The target is the flagellar assembly protein FliW from Bacillus.

Target sequence: MMKLVTKYHGKIEIEQSEVIHFPKGIPAFEEEQEFILLQLTDEKIYYILQSVKTPDLGFVVTDPFLFFKDYDFQLDESTVKALDLKSPTDVKILTIVSVRDPFSNSTANLQAPIVINANKNRAKQVVLNVENYHTKHRLFNEIPVGSEG

Starting minibinder sequence: SFREYRDRQLAKLSDAELASIGRFASDGSYSSAELRLLFMLRNPGREFTPESRREFIAAFRERVQRVPSEYPPGIYRIYDGDNVYEFEVPKQ

Structure prediction before any mutation:
């Protein structure tokens, strides 16, 4: 067990085995190499990716495949090797959410997903070179007016 | 391809959780998780108790009434456990 101080969750106790290692950090935060996922509620939709070392540093994250039906990409070989991914079941994908008020304006960064080896707890934020993926995609799309199937 | 991954992730969610994902697109409502996120970002370090939650909801309603141009017009529903707060933001 280890004790953490966090800005949003206060003092918490975690197992060392829950720590997710980012060997190269996160872009713009390269010195931050250890994070923990903190669940917000028993709903498995939104999480905080909390820095172990820096109480004030955490990212709101979600699974982009819950919100974006057509989201897809290929992992390059360097990422597969760096994360020691051996099977599809090793993989967990998260994206950073920019929370807005009203919440309907919140966006996900589909250009730079976080790829996690869930069995080894190693992760990397990968920047995709896909023309249609940008840093701000609305989580909630408006229903088209008059669209009937 | 992440097609099989997507199917596995969707299968982990209850019907209520799936409905929560699409809820705001249809009626402007907030889930408990989304309200918690907004509270945490605006009130770092403050406990999310039933009392502070009620205060946050009241302040949110008051802010919408004060600066309605910052909020899309429509009917807003904020779910707080068994309580539902409903108000309308008129067109500007």
């Amino acid at each position: 067990m280890m004790k953490l101080v966090t800005k949003y969750h206060g003092k918490i106790e975690i197992e060392q085995s829950e720590v997710i290692h980012f060997p190269k950090g996160i872009p713009a935060f390269e010195e931050e190499q250890e994070f923990i996922l903190l669940q917000l509620t028993d709903e498995k939709i939104y999480y905080i990716l909390q820095s172990v070392k820096t109480p004030d540093l955490g990212f709101v994250v979600t699974d982009p495949f819950l919100f974006f039906k057509d989201y897809d990409f290929q992992l390059d070989e360097s990422t597969v090797k760096a994360l020691d991914l051996k099977s599809p079941t090793d993989v967990k994908i998260l994206t950073i959410v920019s929370v807005r008020d009203p919440f309907s304006n919140s966006t996900a960064n589909l250009q730079a997903p976080i790829v996690i080896n869930a069995n080894k707890n190693r992760a990397k934020q990968v920047v995709l070179n896909v023309e249609n993926y940008h840093t701000k995609h609305r989580l909630f799309n408006e229903i088209p007016v008059g669209s009937e199937g | 391809s992440f097609r099989e991954y997507r199917d596995r992730q969707l299968a982990k969610l209850s019907d209520a959780e799936l409905a929560s994902i699409g809820r705001f697109a249809s009626d402007g409502s907030y889930s408990s998780a989304e309200l918690r996120l907004l509270f945490m970002l605006r009130n770092p370090g403050r406990e999310f108790t039933p009392e502070s939650r009620r205060e946050f909801i009241a302040a949110f309603r008051e802010r919408v009434q004060r600066v309605p141009s910052e909020y899309p017009p429509g009917i807003y529903r904020i779910y707080d456990g068994d309580n539902v707060y409903e108000f309308e933001v008129p067109k500007q």

All structures here are predicted, and every binding outcome is computed from them rather than measured.

The first design makes the replacement Phe24→Asp in a binder loop, and the modelled interaction gets stronger. Phenylalanine lies against the target's Ser104 and Phe140, whereas aspartate only grazes Phe140 and Asn141. The binder's neighboring Arg23 now settles against Phe140, which suggests that removing the ring lets the loop sit differently. This design becomes the parent for further replacements.

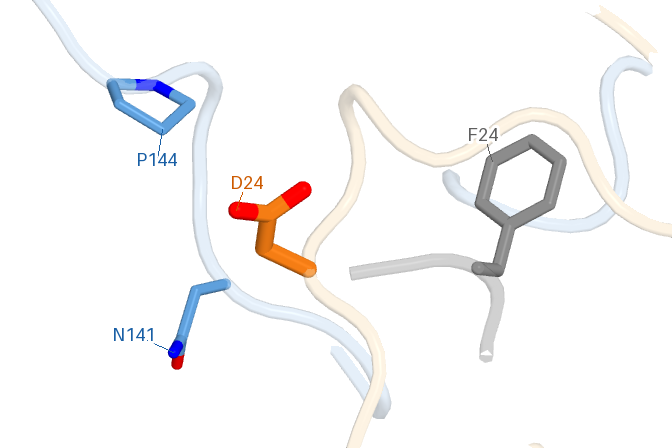
Phe24→Asp near target Asn141 and Pro144, with the old binder overlaid on the new pose, the old side chain gray, the new one orange and target residues blue. Throughout, dashed lines are the polar contacts of just the one model drawn; the description keeps to bonds found in a majority of the models.

With Phe2→Trp/Arg63→His/Glu70→Lys, predicted affinity is higher. In the binder's first helix, Trp2 keeps the contacts with target Phe65, Phe73, Leu75 and Ile93, extends to Val91, and hydrogen-bonds to the Phe73 backbone, as suits a larger ring bearing an NH group. In the fourth helix, His63 makes a hydrogen bond to target Asp101 where arginine made a salt bridge. The binder's loop residue Lys70 now pairs with that acid and rests on target Pro102. The replacements cannot be credited separately, and all three pass into the new parent.

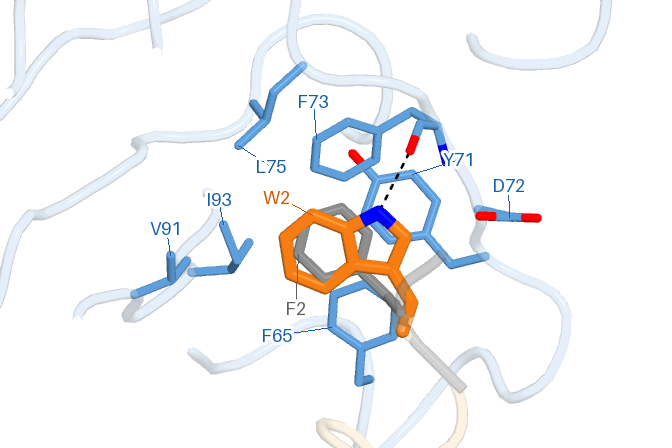
Phe2→Trp among target Phe65, Phe73, Leu75, Val91 and Ile93.

Arg23→Glu, in the binder loop after the second helix, brings a predicted loss. Arginine lies against target Phe140, while glutamate gives up that contact and only brushes target Lys69. A long cationic side chain is probably a better partner for the aromatic ring than a carboxylate. The parent is kept.

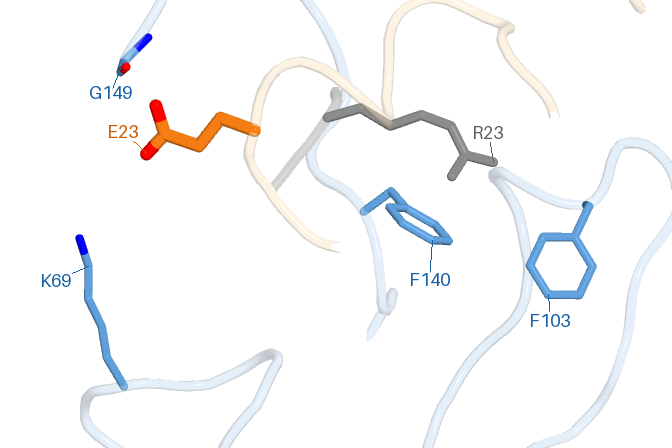
Arg23→Glu with target Lys69, Phe103 and Phe140.

The design Glu17→Gln/Asp24→Gln/Gly45→Ala leaves predicted affinity about the same. In the binder's second helix, Gln17 still touches target Ile45, and its hydrogen bond moves from the backbone of target Lys44 to that of Glu43. In the binder's loops, Gln24 only skims target residues 140 to 143, and Ala45 loses glycine's backbone hydrogen bond to target Lys7. The effects may be small or may cancel, and none of these replacements is carried forward.

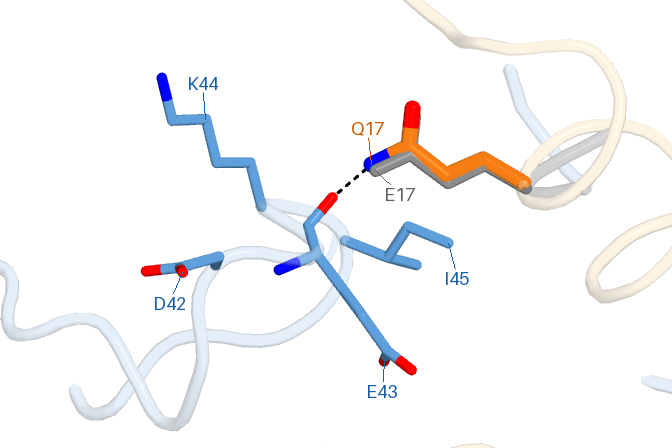
Glu17→Gln beside target Asp42, Glu43, Lys44 and Ile45.

Pro44→Lys makes the modelled interaction much weaker. In the parent, this proline sits in the loop after the third helix, against target Lys7 and Tyr8. The variant cannot be placed reliably on the target, so its contacts are unknown. Proline's rigid ring may hold the loop in shape, and a positive charge beside Lys7 may be unwelcome. Proline stays.

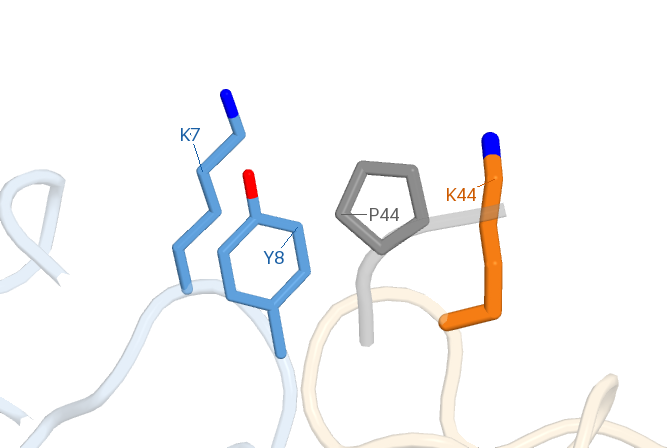
Pro44→Lys near target Lys7 and Tyr8, with the variant overlaid on the parent's pose.

In the binder's third helix, Glu34→Arg is computed to be unfavorable. Both side chains contact target Phe103, so the local packing does not explain the result. Elsewhere, binder Tyr5 loses its hydrogen bond to target Asp63, and binder Glu17 and Arg23 come away from target Ile45 and Phe140, respectively. The charge reversal may disturb the wider fit, and it is not adopted.

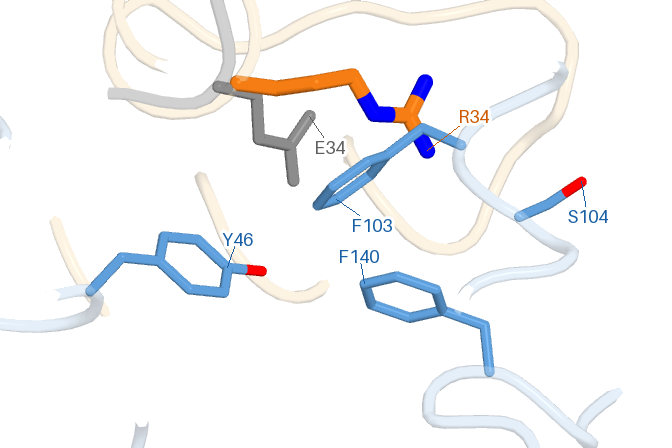
Glu34→Arg with target Tyr46, Phe103, Ser104 and Phe140.

Gln9→Tyr, in the binder's first helix, produces a large predicted loss. Glutamine hydrogen-bonds to target Asp63. Tyrosine instead leans on target Asp63 and Leu66 and bonds to the backbone of target Lys44. Meanwhile, binder Tyr5 loses its packing against target Ile93, as does binder Leu13 against Leu66. The bulky ring seems to make its contacts at its neighbors' expense, and the parent retains glutamine.

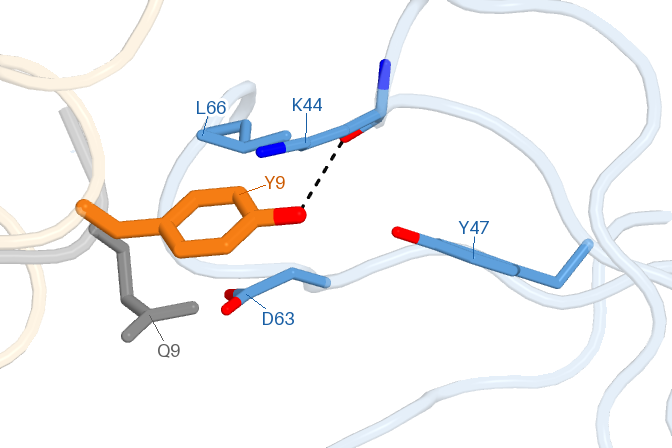
Gln9→Tyr among target Lys44, Tyr47, Asp63 and Leu66.

Predicted affinity is lower with Leu13→Glu, in the loop joining the binder's first two helices. Glutamate still reaches target Leu66, but a charged group is presumably a poorer match for that nonpolar side chain. Binder Leu10 also parts from Leu66, and binder Glu17 loses its hold on target Lys44 and Ile45. A new salt bridge between binder Arg3 and target Asp72 evidently does not compensate, so leucine remains.

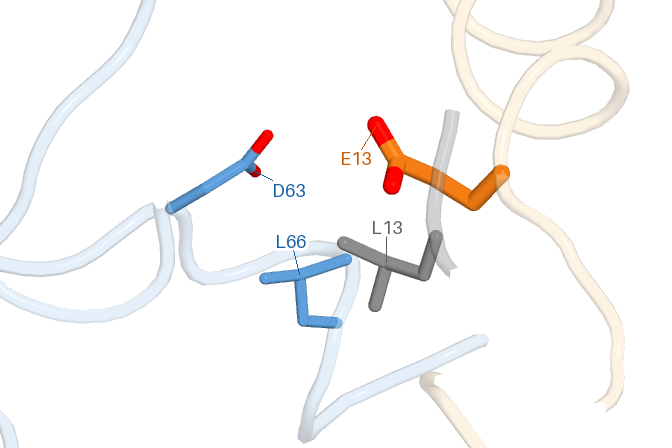
Leu13→Glu near target Asp63 and Leu66, with the old binder overlaid on the new pose.

The modelled interaction gets weaker with Leu37→Val in the binder's third helix. Leucine fits against a hydrophobic patch formed by target Leu40, Tyr46, Val60 and Phe103. Valine keeps most of these partners but exchanges Val60 for Val99. Its shorter, β-branched side chain probably fills the patch less well and is also less suited to a helix. The parent is unchanged.

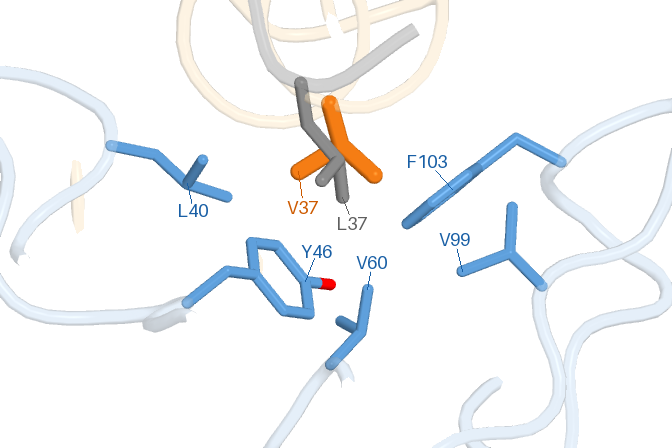
Leu37→Val among target Leu40, Tyr46, Val60, Val99 and Phe103.

Arg23→Asp is computed to be unfavorable. The binder's loop residue again loses its contact with target Phe140, and the short aspartate scarcely reaches target Asn141. Both acids thus fare worse than arginine, although the comparison cannot separate the effect of charge from that of length and shape. Arginine is retained.

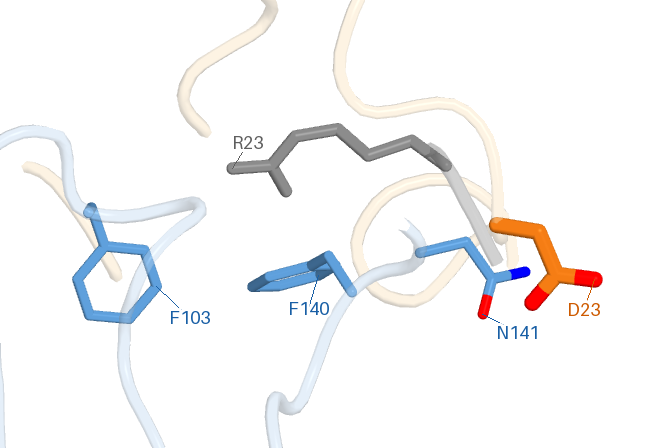
Arg23→Asp with target Phe103, Phe140 and Asn141.

For Tyr5→Phe/Leu13→Ile/Tyr71→Arg, predicted affinity is far lower. No dependable pose emerges, leaving only the parent's contacts as a guide. There, Tyr5 in the binder's first helix hydrogen-bonds to target Asp63 and the Ile93 backbone, and phenylalanine has no hydroxyl for such bonds. In the binder's loops, Leu13 touches target Leu66, while Tyr71 bonds to target Asp101 and lies on Pro102. Any of the replacements could be responsible, and all are dropped.

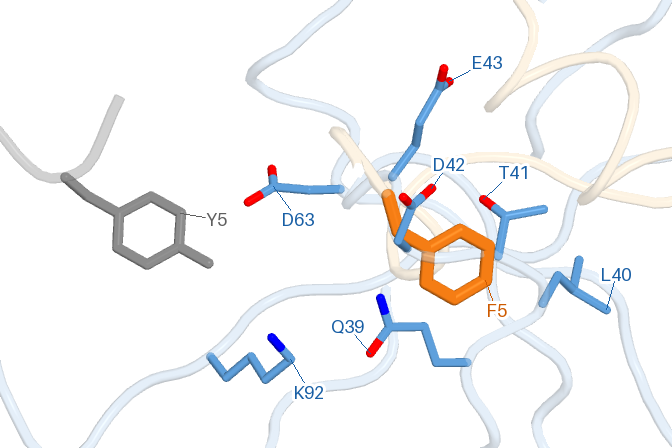
Tyr5→Phe overlaid on the parent's pose, with target residues including Leu40, Glu43, Asp63 and Lys92.

A predicted loss follows from Lys70→Asp. The binder's loop lysine forms a salt bridge with target Asp101 and rests on Pro102, whereas aspartate loses the bridge and hardly meets the proline. The hydrogen bond from binder His63 to Asp101 also disappears. This single replacement supports the inference that a positive charge suits the site and a second acid is repelled. Lysine stays in the parent.

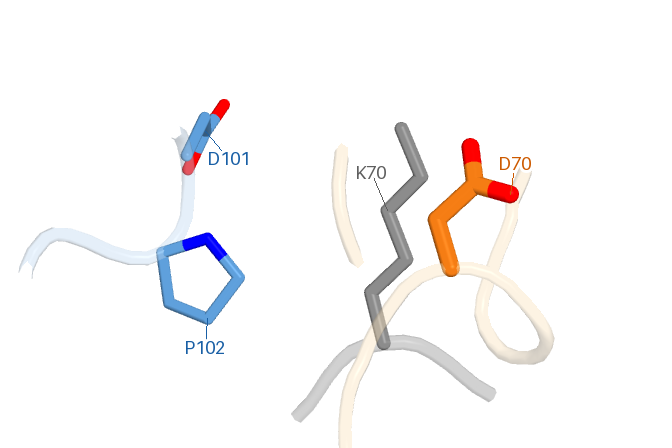
Lys70→Asp beside target Asp101 and Pro102.

Asp24→Thr is computed to be roughly neutral. The parent's aspartate touches target Ile143, while threonine makes only glancing contact with target Phe140 and Asn141. The earlier predicted gain at this loop position therefore seems to owe more to removing phenylalanine than to adding a negative charge. The parent keeps aspartate.

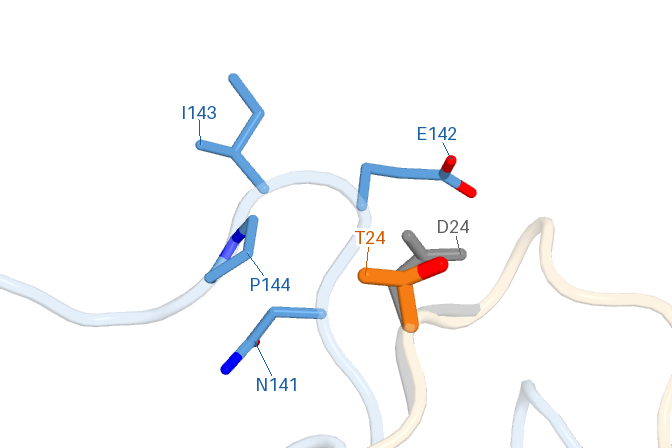
Asp24→Thr near target Asn141, Glu142, Ile143 and Pro144.

With Tyr71→Gln in the binder, the modelled interaction gets weaker. Tyrosine reaches from its loop to hydrogen-bond with target Asp101 and cover Pro102, but glutamine finds no lasting contact. Binder Lys70 also loses its salt bridge to Asp101, suggesting that the aromatic ring helps position its neighbor. The replacement is discarded.

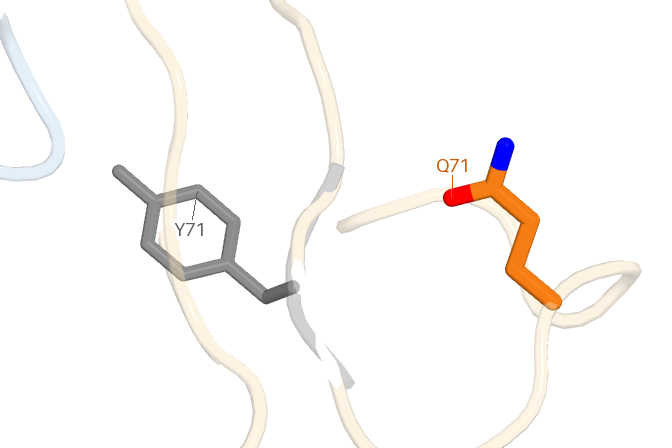
Tyr71→Gln with the old binder overlaid on the new pose and no target residue near enough to be drawn.

Tyr30→Leu, in the loop before the binder's third helix, brings a predicted gain. Tyrosine sits against target Phe103, which the smaller leucine only brushes, and binder Lys70 gains packing against target Asp101. These contacts do not clearly explain the outcome, though less bulk may let the surrounding interface settle. Leucine is carried forward.

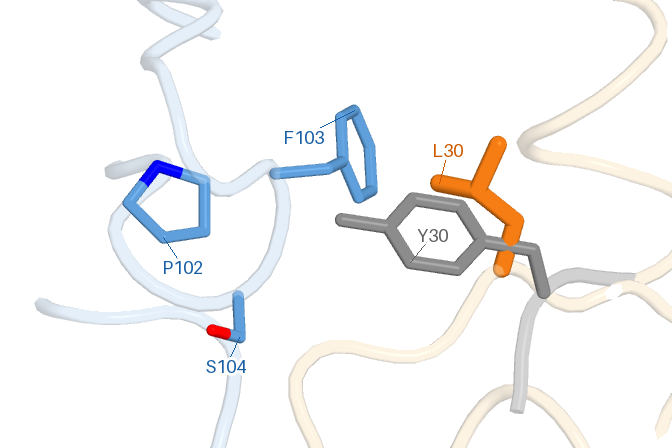
Tyr30→Leu near target Pro102, Phe103 and Ser104.

The best design overall carries Phe2→Trp/Phe24→Asp/Tyr30→Leu/Arg63→His/Glu70→Lys. Its predicted affinity is far higher than that of the starting design, and its interface is modelled with confidence.

Its sequence is: SWREYRDRQLAKLSDAELASIGRDASDGSLSSAELRLLFMLRNPGREFTPESRREFIAAFREHVQRVPSKYPPGIYRIYDGDNVYEFEVPKQ

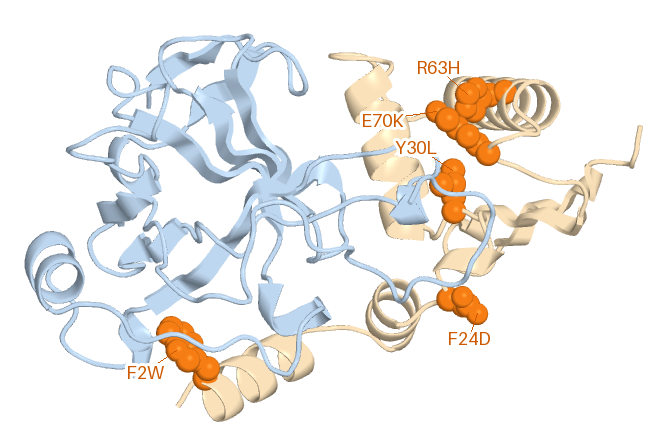
The whole final complex, with the target pale blue, the binder pale orange and the side chains that differ from the start shown as orange spheres.

Against FliW, the predictions favor a binder that covers the hydrophobic patches and places polar partners at their edges. Along the binder's first helix, this means a large aromatic residue such as Trp2 against target Phe65, Phe73 and Ile93, with binder Tyr5 and Gln9 hydrogen-bonding to target Asp63, although positions 2 and 5 are varied only in combinations. Binder Leu13 supplies a nonpolar partner for target Leu66, and binder Leu37 has the reach for the patch around target Tyr46 and Val60.

In the binder's loops, the predictions favor proline at 44 against target Lys7 and Tyr8, and arginine at 23 against target Phe140. Target Asp101 and Pro102 are best served by a cation at binder position 70 and a hydrogen-bonding aromatic at 71, accompanied by binder His63. Binder position 24 accepts small polar residues, and position 30 does better with leucine than tyrosine. The predictions disfavor acids at binder positions 13, 23 and 70, arginine at 34, lysine at 44, valine at 37, glutamine at 71, and the aromatic rings tried at 9, 24 and 30.